# Side-chain edits to a nanobody against nicotinate-nucleotide adenylyltransferase

## The starting design

The starting design is a nanobody modeled against strands of nicotinate-nucleotide adenylyltransferase from Flavobacteriaceae. All structures are computer-generated, and effects on binding are predicted from them, not measured.

Target sequence: MKNVLIGLLLLGLTSLAYAQDKPANADKDADVEEVKLTGVTVKNMNSNYLNKVQDPTTPERVVQLENTAARYDLTTSDIYDGNHEAYEVIFEQTNGKIIATYNKDGQILTSFEKFTDLTLPAPVRNSLYKEYPGWTVHKDAYLVSYYEGTDTVKKLYRIQLRKENQKLNLKCDVDGNIL

Starting nanobody: QVQLVESGGGLVQAGDSLRLSCAASGRTDDIDAMAWFRQAPGKEREFVAAIVVVFDVTYYADSVRGRFTISKDNAKNTVNLRMNSLKSEDTAIYYCAASDSIIPLYRLSESAYDYWGQGTQVTVSS

Numbering is sequential along each chain, without an antibody scheme. In CDR1, D29, D30 and D32 form salt bridges with target K167, K139, and K114 and R158, respectively. In CDR2, F55 lies against target L143, V144, S145 and K154. In CDR3, I102 nestles among target K97, I99 and F112 to K114, while L105 and Y106 meet target E88. Each variant is built on the running best and compared with it.

## V57→I, I102→N, P104→I and Y106→F

When these edits are modeled, the complex is destabilized. In CDR3, N102 only grazes target I99, and F106 loses the tyrosine's contacts with target E88 and T101. I104 gains target F112 while I57 in CDR2 loses it. Polar asparagine may suit the isoleucine's site poorly, though no edit is isolated.

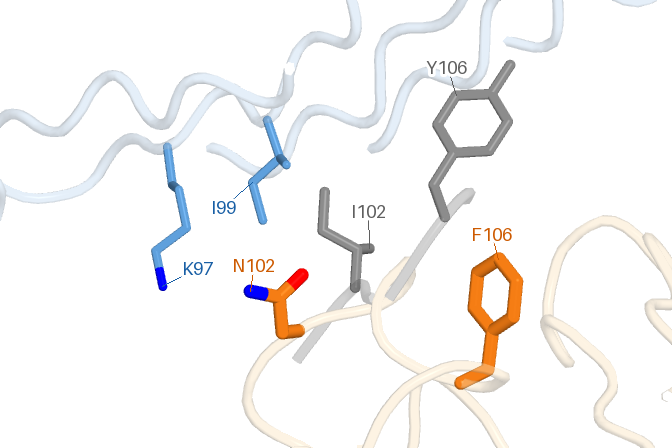
Y106→F and I102→N near target K97 and I99, with old side chains gray, new ones orange and target residues blue. Throughout, dashed lines are the polar contacts of just the one model drawn; the discussion ignores those that don't recur across predictions.

## D30→T and D32→L

This variant is predicted to be a far worse binder than the running best, and has no reliable pose. The CDR1 aspartates had paired with target K139, K114 and R158. Neutral replacements cannot form those salt bridges, a likely cause of the loss.

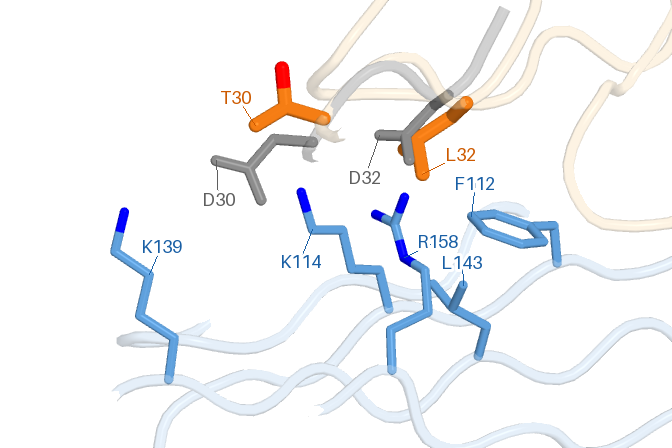
D30→T and D32→L with target K114, K139 and R158.

## Y106→L and R107→T

With these CDR3 edits, predicted binding rises sharply. L106 keeps the contacts with target E88 and T101, adds target V4, and forms a backbone hydrogen bond to that glutamate. T107 rests on target I6, as arginine did. The new contacts suggest that leucine lets the loop seat more closely. Both edits are carried forward.

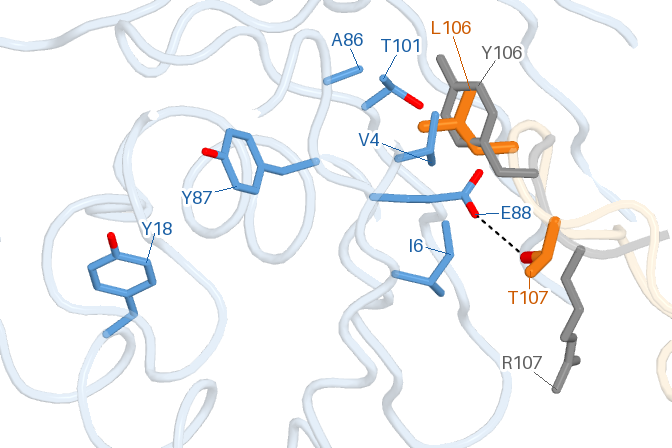
Y106→L and R107→T with target V4, I6, E88 and T101.

## D32→Q, F55→Y, S101→K and P104→L

What this variant does to predicted binding is reduce it greatly, leaving its placement uncertain. It removes the charge that paired with target K114 and R158, puts a lysine near target K97, and alters residues that lay against target L143 and I99. Poorer charge matching is one plausible cause.

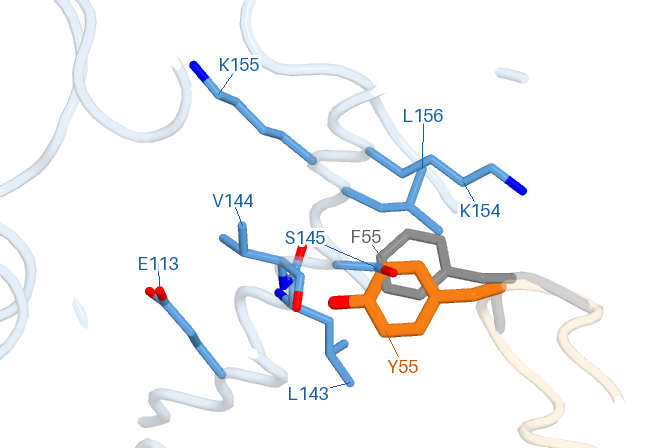
F55→Y with target L143, V144, S145 and K154.

## D29→Y and L106→H

Modeling this pair destabilizes the complex and shifts the pose. Y29 spreads over target K139, R158 to Q160 and N169, but gives up the salt bridge to target K167. H106 merely brushes target E88 and T101, without leucine's backbone hydrogen bond. The broader CDR1 contact apparently fails to repay these losses.

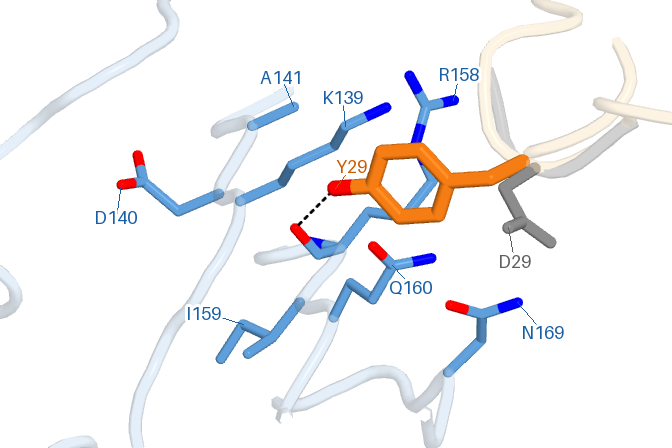
D29→Y with target K139, R158, Q160 and N169.

## P104→K and L106→E

This variant is expected to bind far worse than the running best, and no dependable pose emerges. Charges replace nonpolar CDR3 residues that touched target I99, V4 and T101. E106 would also face target E88, where repulsion is likely.

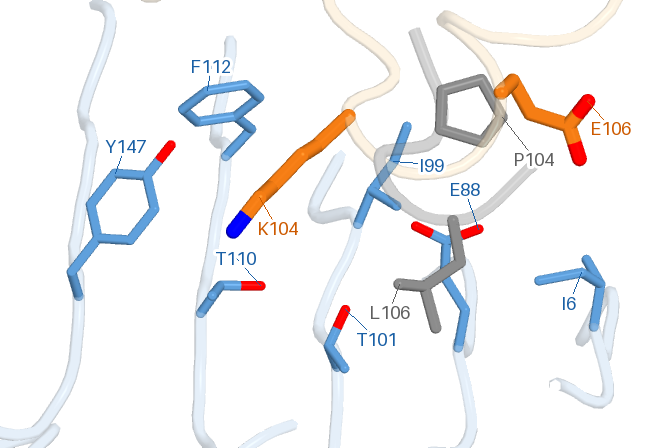
P104→K and L106→E with target E88, I99 and T101.

## D30→Y and F55→Y

With both tyrosines in place, binding drops, per the model. Y30 touches target K139 but cannot form aspartate's salt bridge. The pose shifts, and Y55 leaves target L143, V144, K154 and L156 for F112 and a hydrogen bond to the E113 backbone. The added hydroxyl may fit the original site poorly.

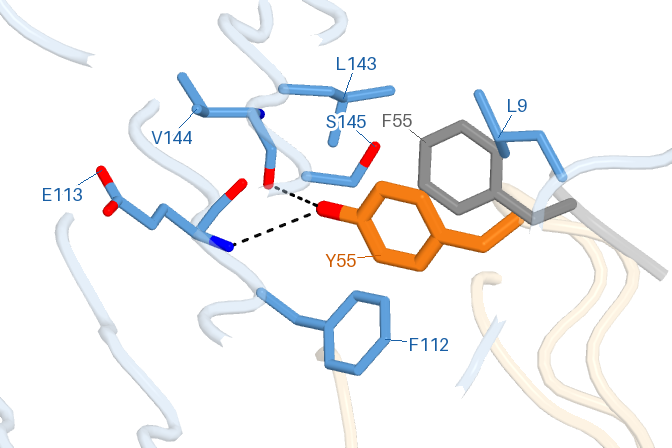
F55→Y with target F112, E113, L143 and S145.

## I103→V, L105→S, T107→R and L108→P

The predicted effect of these CDR3 edits is to improve binding. S105 gives up leucine's packing on target T110 and F112, but keeps the backbone hydrogen bond to target E88 and adds another through its hydroxyl. R107 again lies on target I6, while V103 and P108 make little or no contact. Binder I102 gains a backbone hydrogen bond to target K97. These bonds may explain the gain, and all the edits are kept.

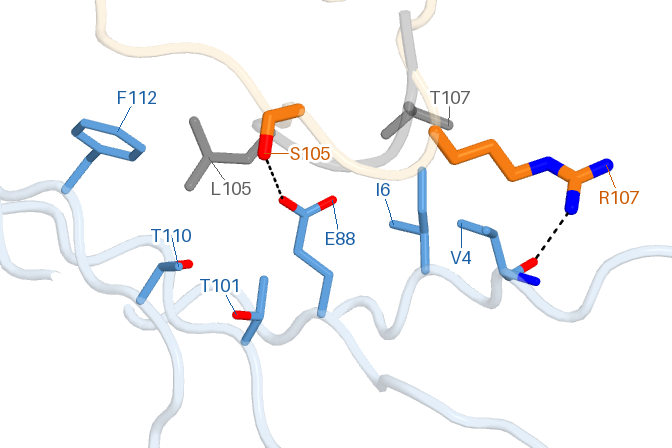
L105→S and T107→R with target I6, E88, T110 and F112.

## I31→V and P104→S

When these edits are modeled, the complex becomes less stable. V31 in CDR1, like isoleucine, hardly reaches target R158. S104 trades packing on target I99 for a hydrogen bond to target E88, while binder L106 loses its backbone bond to that glutamate. Proline's rigid ring may help hold CDR3 in register.

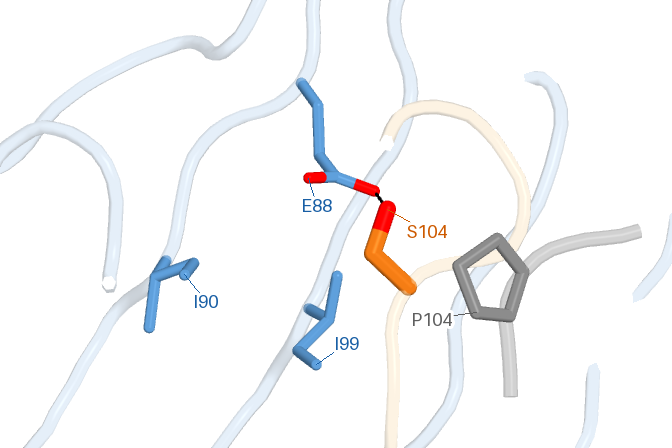
P104→S with target E88, I90 and I99.

## I102→E and R107→M

Against the target, this variant is predicted to bind far worse, with no trustworthy pose. I102 had packed against target I99, F112 and the neighboring lysines, and R107 against target I6. Burying a carboxylate at 102 is probably costly despite the positive charges nearby.

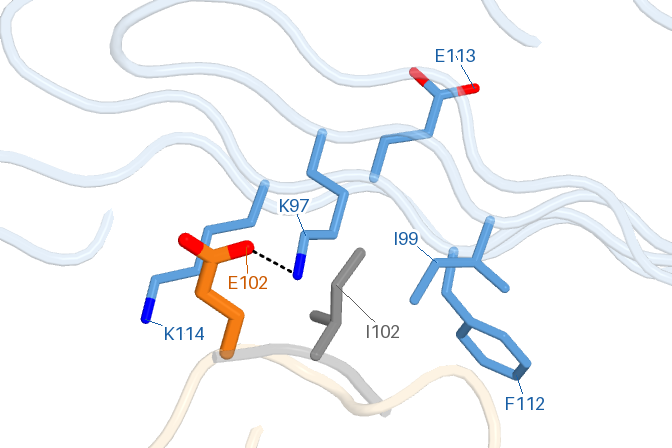
I102→E with target K97, I99, F112 and K114.

## V103→Y and P104→W

With these aromatics in CDR3, computed binding falls steeply. Y103 scarcely touches target I99, as with valine, and W104 exchanges proline's packing there for a glancing contact with target F112. Binder V57 and Y59 lose that phenylalanine, and S101 loses its hydrogen bond to target K97. The bulk seems to disturb neighboring contacts.

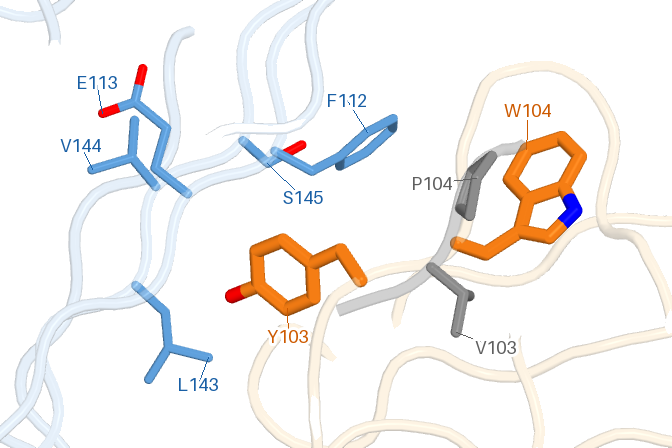
V103→Y and P104→W with target F112, E113 and L143.

## I31→V, Y59→D, D100→N and S101→G

This variant reduces predicted binding. D59 in CDR2 loses tyrosine's packing on target F112, and G101 loses serine's hydrogen bond to target K97; either could matter. N100 preserves the backbone bond to target K114, and V31 remains marginal.

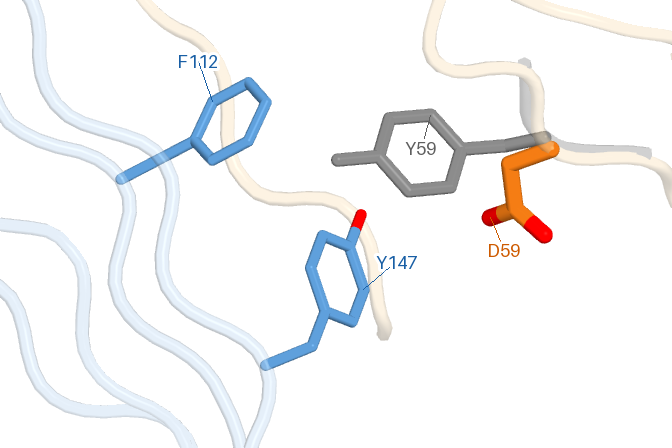
Y59→D with target F112 and Y147.

## V54→L and S101→F

Once these edits are modeled, the complex is strongly destabilized. L54 in CDR2 retains target L143 and L156 and adds target K171. F101 cannot hydrogen-bond to target K97 as serine did, and only skims it. These modest contact changes do not explain so large a loss.

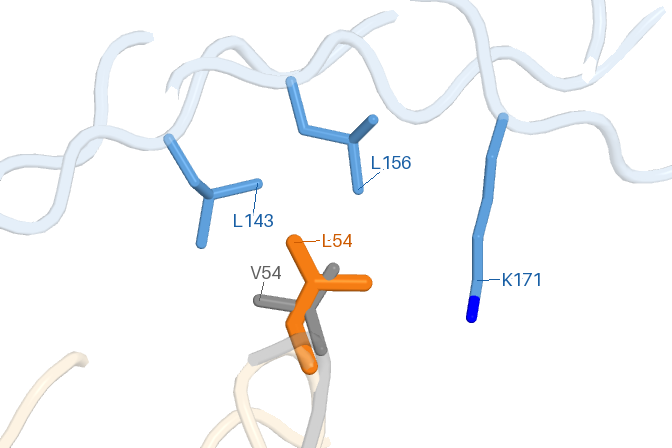
V54→L with target L143, L156 and K171.

## F55→D and S101→Y

Relative to the running best, this variant is a far worse predicted binder. It adopts a different pose, with D55 making no lasting contact where phenylalanine covered target L143 to S145, K154 and L156. Y101 leaves target K97 for I99 and F112 to K114. Losing the hydrophobic CDR2 anchor may let the nanobody reorient.

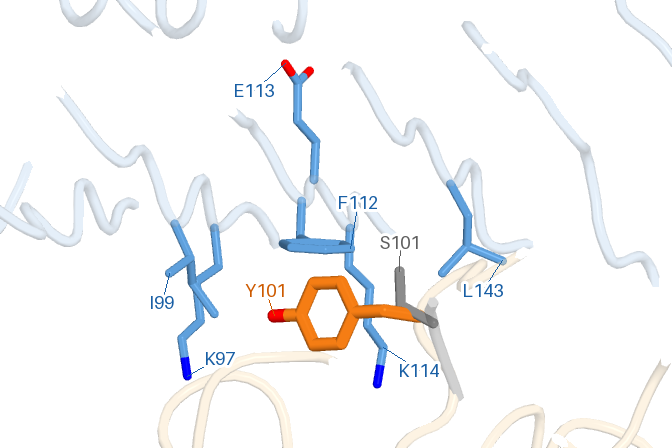
S101→Y with target K97, I99, F112 and K114.

## V52→L and L106→F

With this pair, binding rises, per the model, and the pose shifts. L52 in CDR2 reaches target F112, which valine did not steadily touch. F106 keeps the backbone bond to target E88 and extends onto target Y18 to Q20 and Y87, leaving V4. Binder V54 gains a backbone bond to target K154, although it and F55 lose target L156. Phenylalanine at 106 made no stable contact in the first variant, so its fit probably depends on the surrounding loop. Both edits are retained.

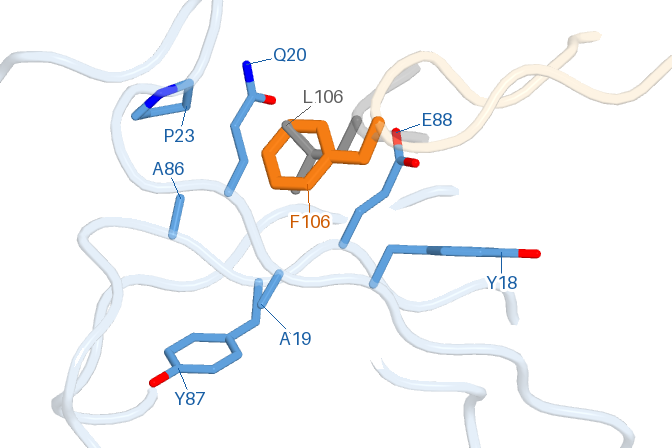
L106→F with target Y18, A19, Q20, Y87 and E88.

## The final design

This last variant is the best overall, with a confidently modeled interface and far better predicted binding than the start. It carries V52→L, I103→V, L105→S, Y106→F and L108→P.

Final nanobody: QVQLVESGGGLVQAGDSLRLSCAASGRTDDIDAMAWFRQAPGKEREFVAAILVVFDVTYYADSVRGRFTISKDNAKNTVNLRMNSLKSEDTAIYYCAASDSIVPSFRPSESAYDYWGQGTQVTVSS

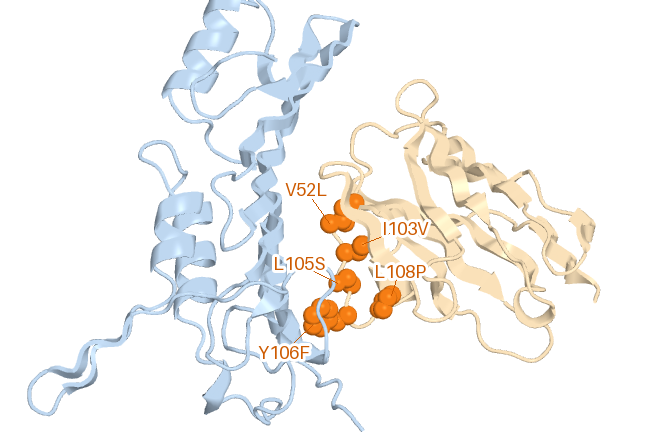
The final complex, with the target pale blue, the binder pale orange and side chains differing from the start as orange spheres.

## What the predictions favor

Because edits always came in groups, these preferences are inferences. In CDR1, the predictions favor aspartates at 30 and 32 against target K139, K114 and R158, with D29 hydrogen-bonding to target Q160 and N169. In CDR2, they favor hydrophobic L52, V54, F55 and V57 across target F112 and L143 to S145.

In CDR3, they favor a small serine at 101, isoleucine at 102 and proline at 104 around target K97 and I99. Serine at 105 hydrogen-bonds to target E88, as does the backbone of 106, where leucine or phenylalanine can supply nonpolar packing.

The changes to avoid are neutralizing the CDR1 aspartates, placing polar or charged side chains at 55, 102 or 106, enlarging 101, and replacing P104.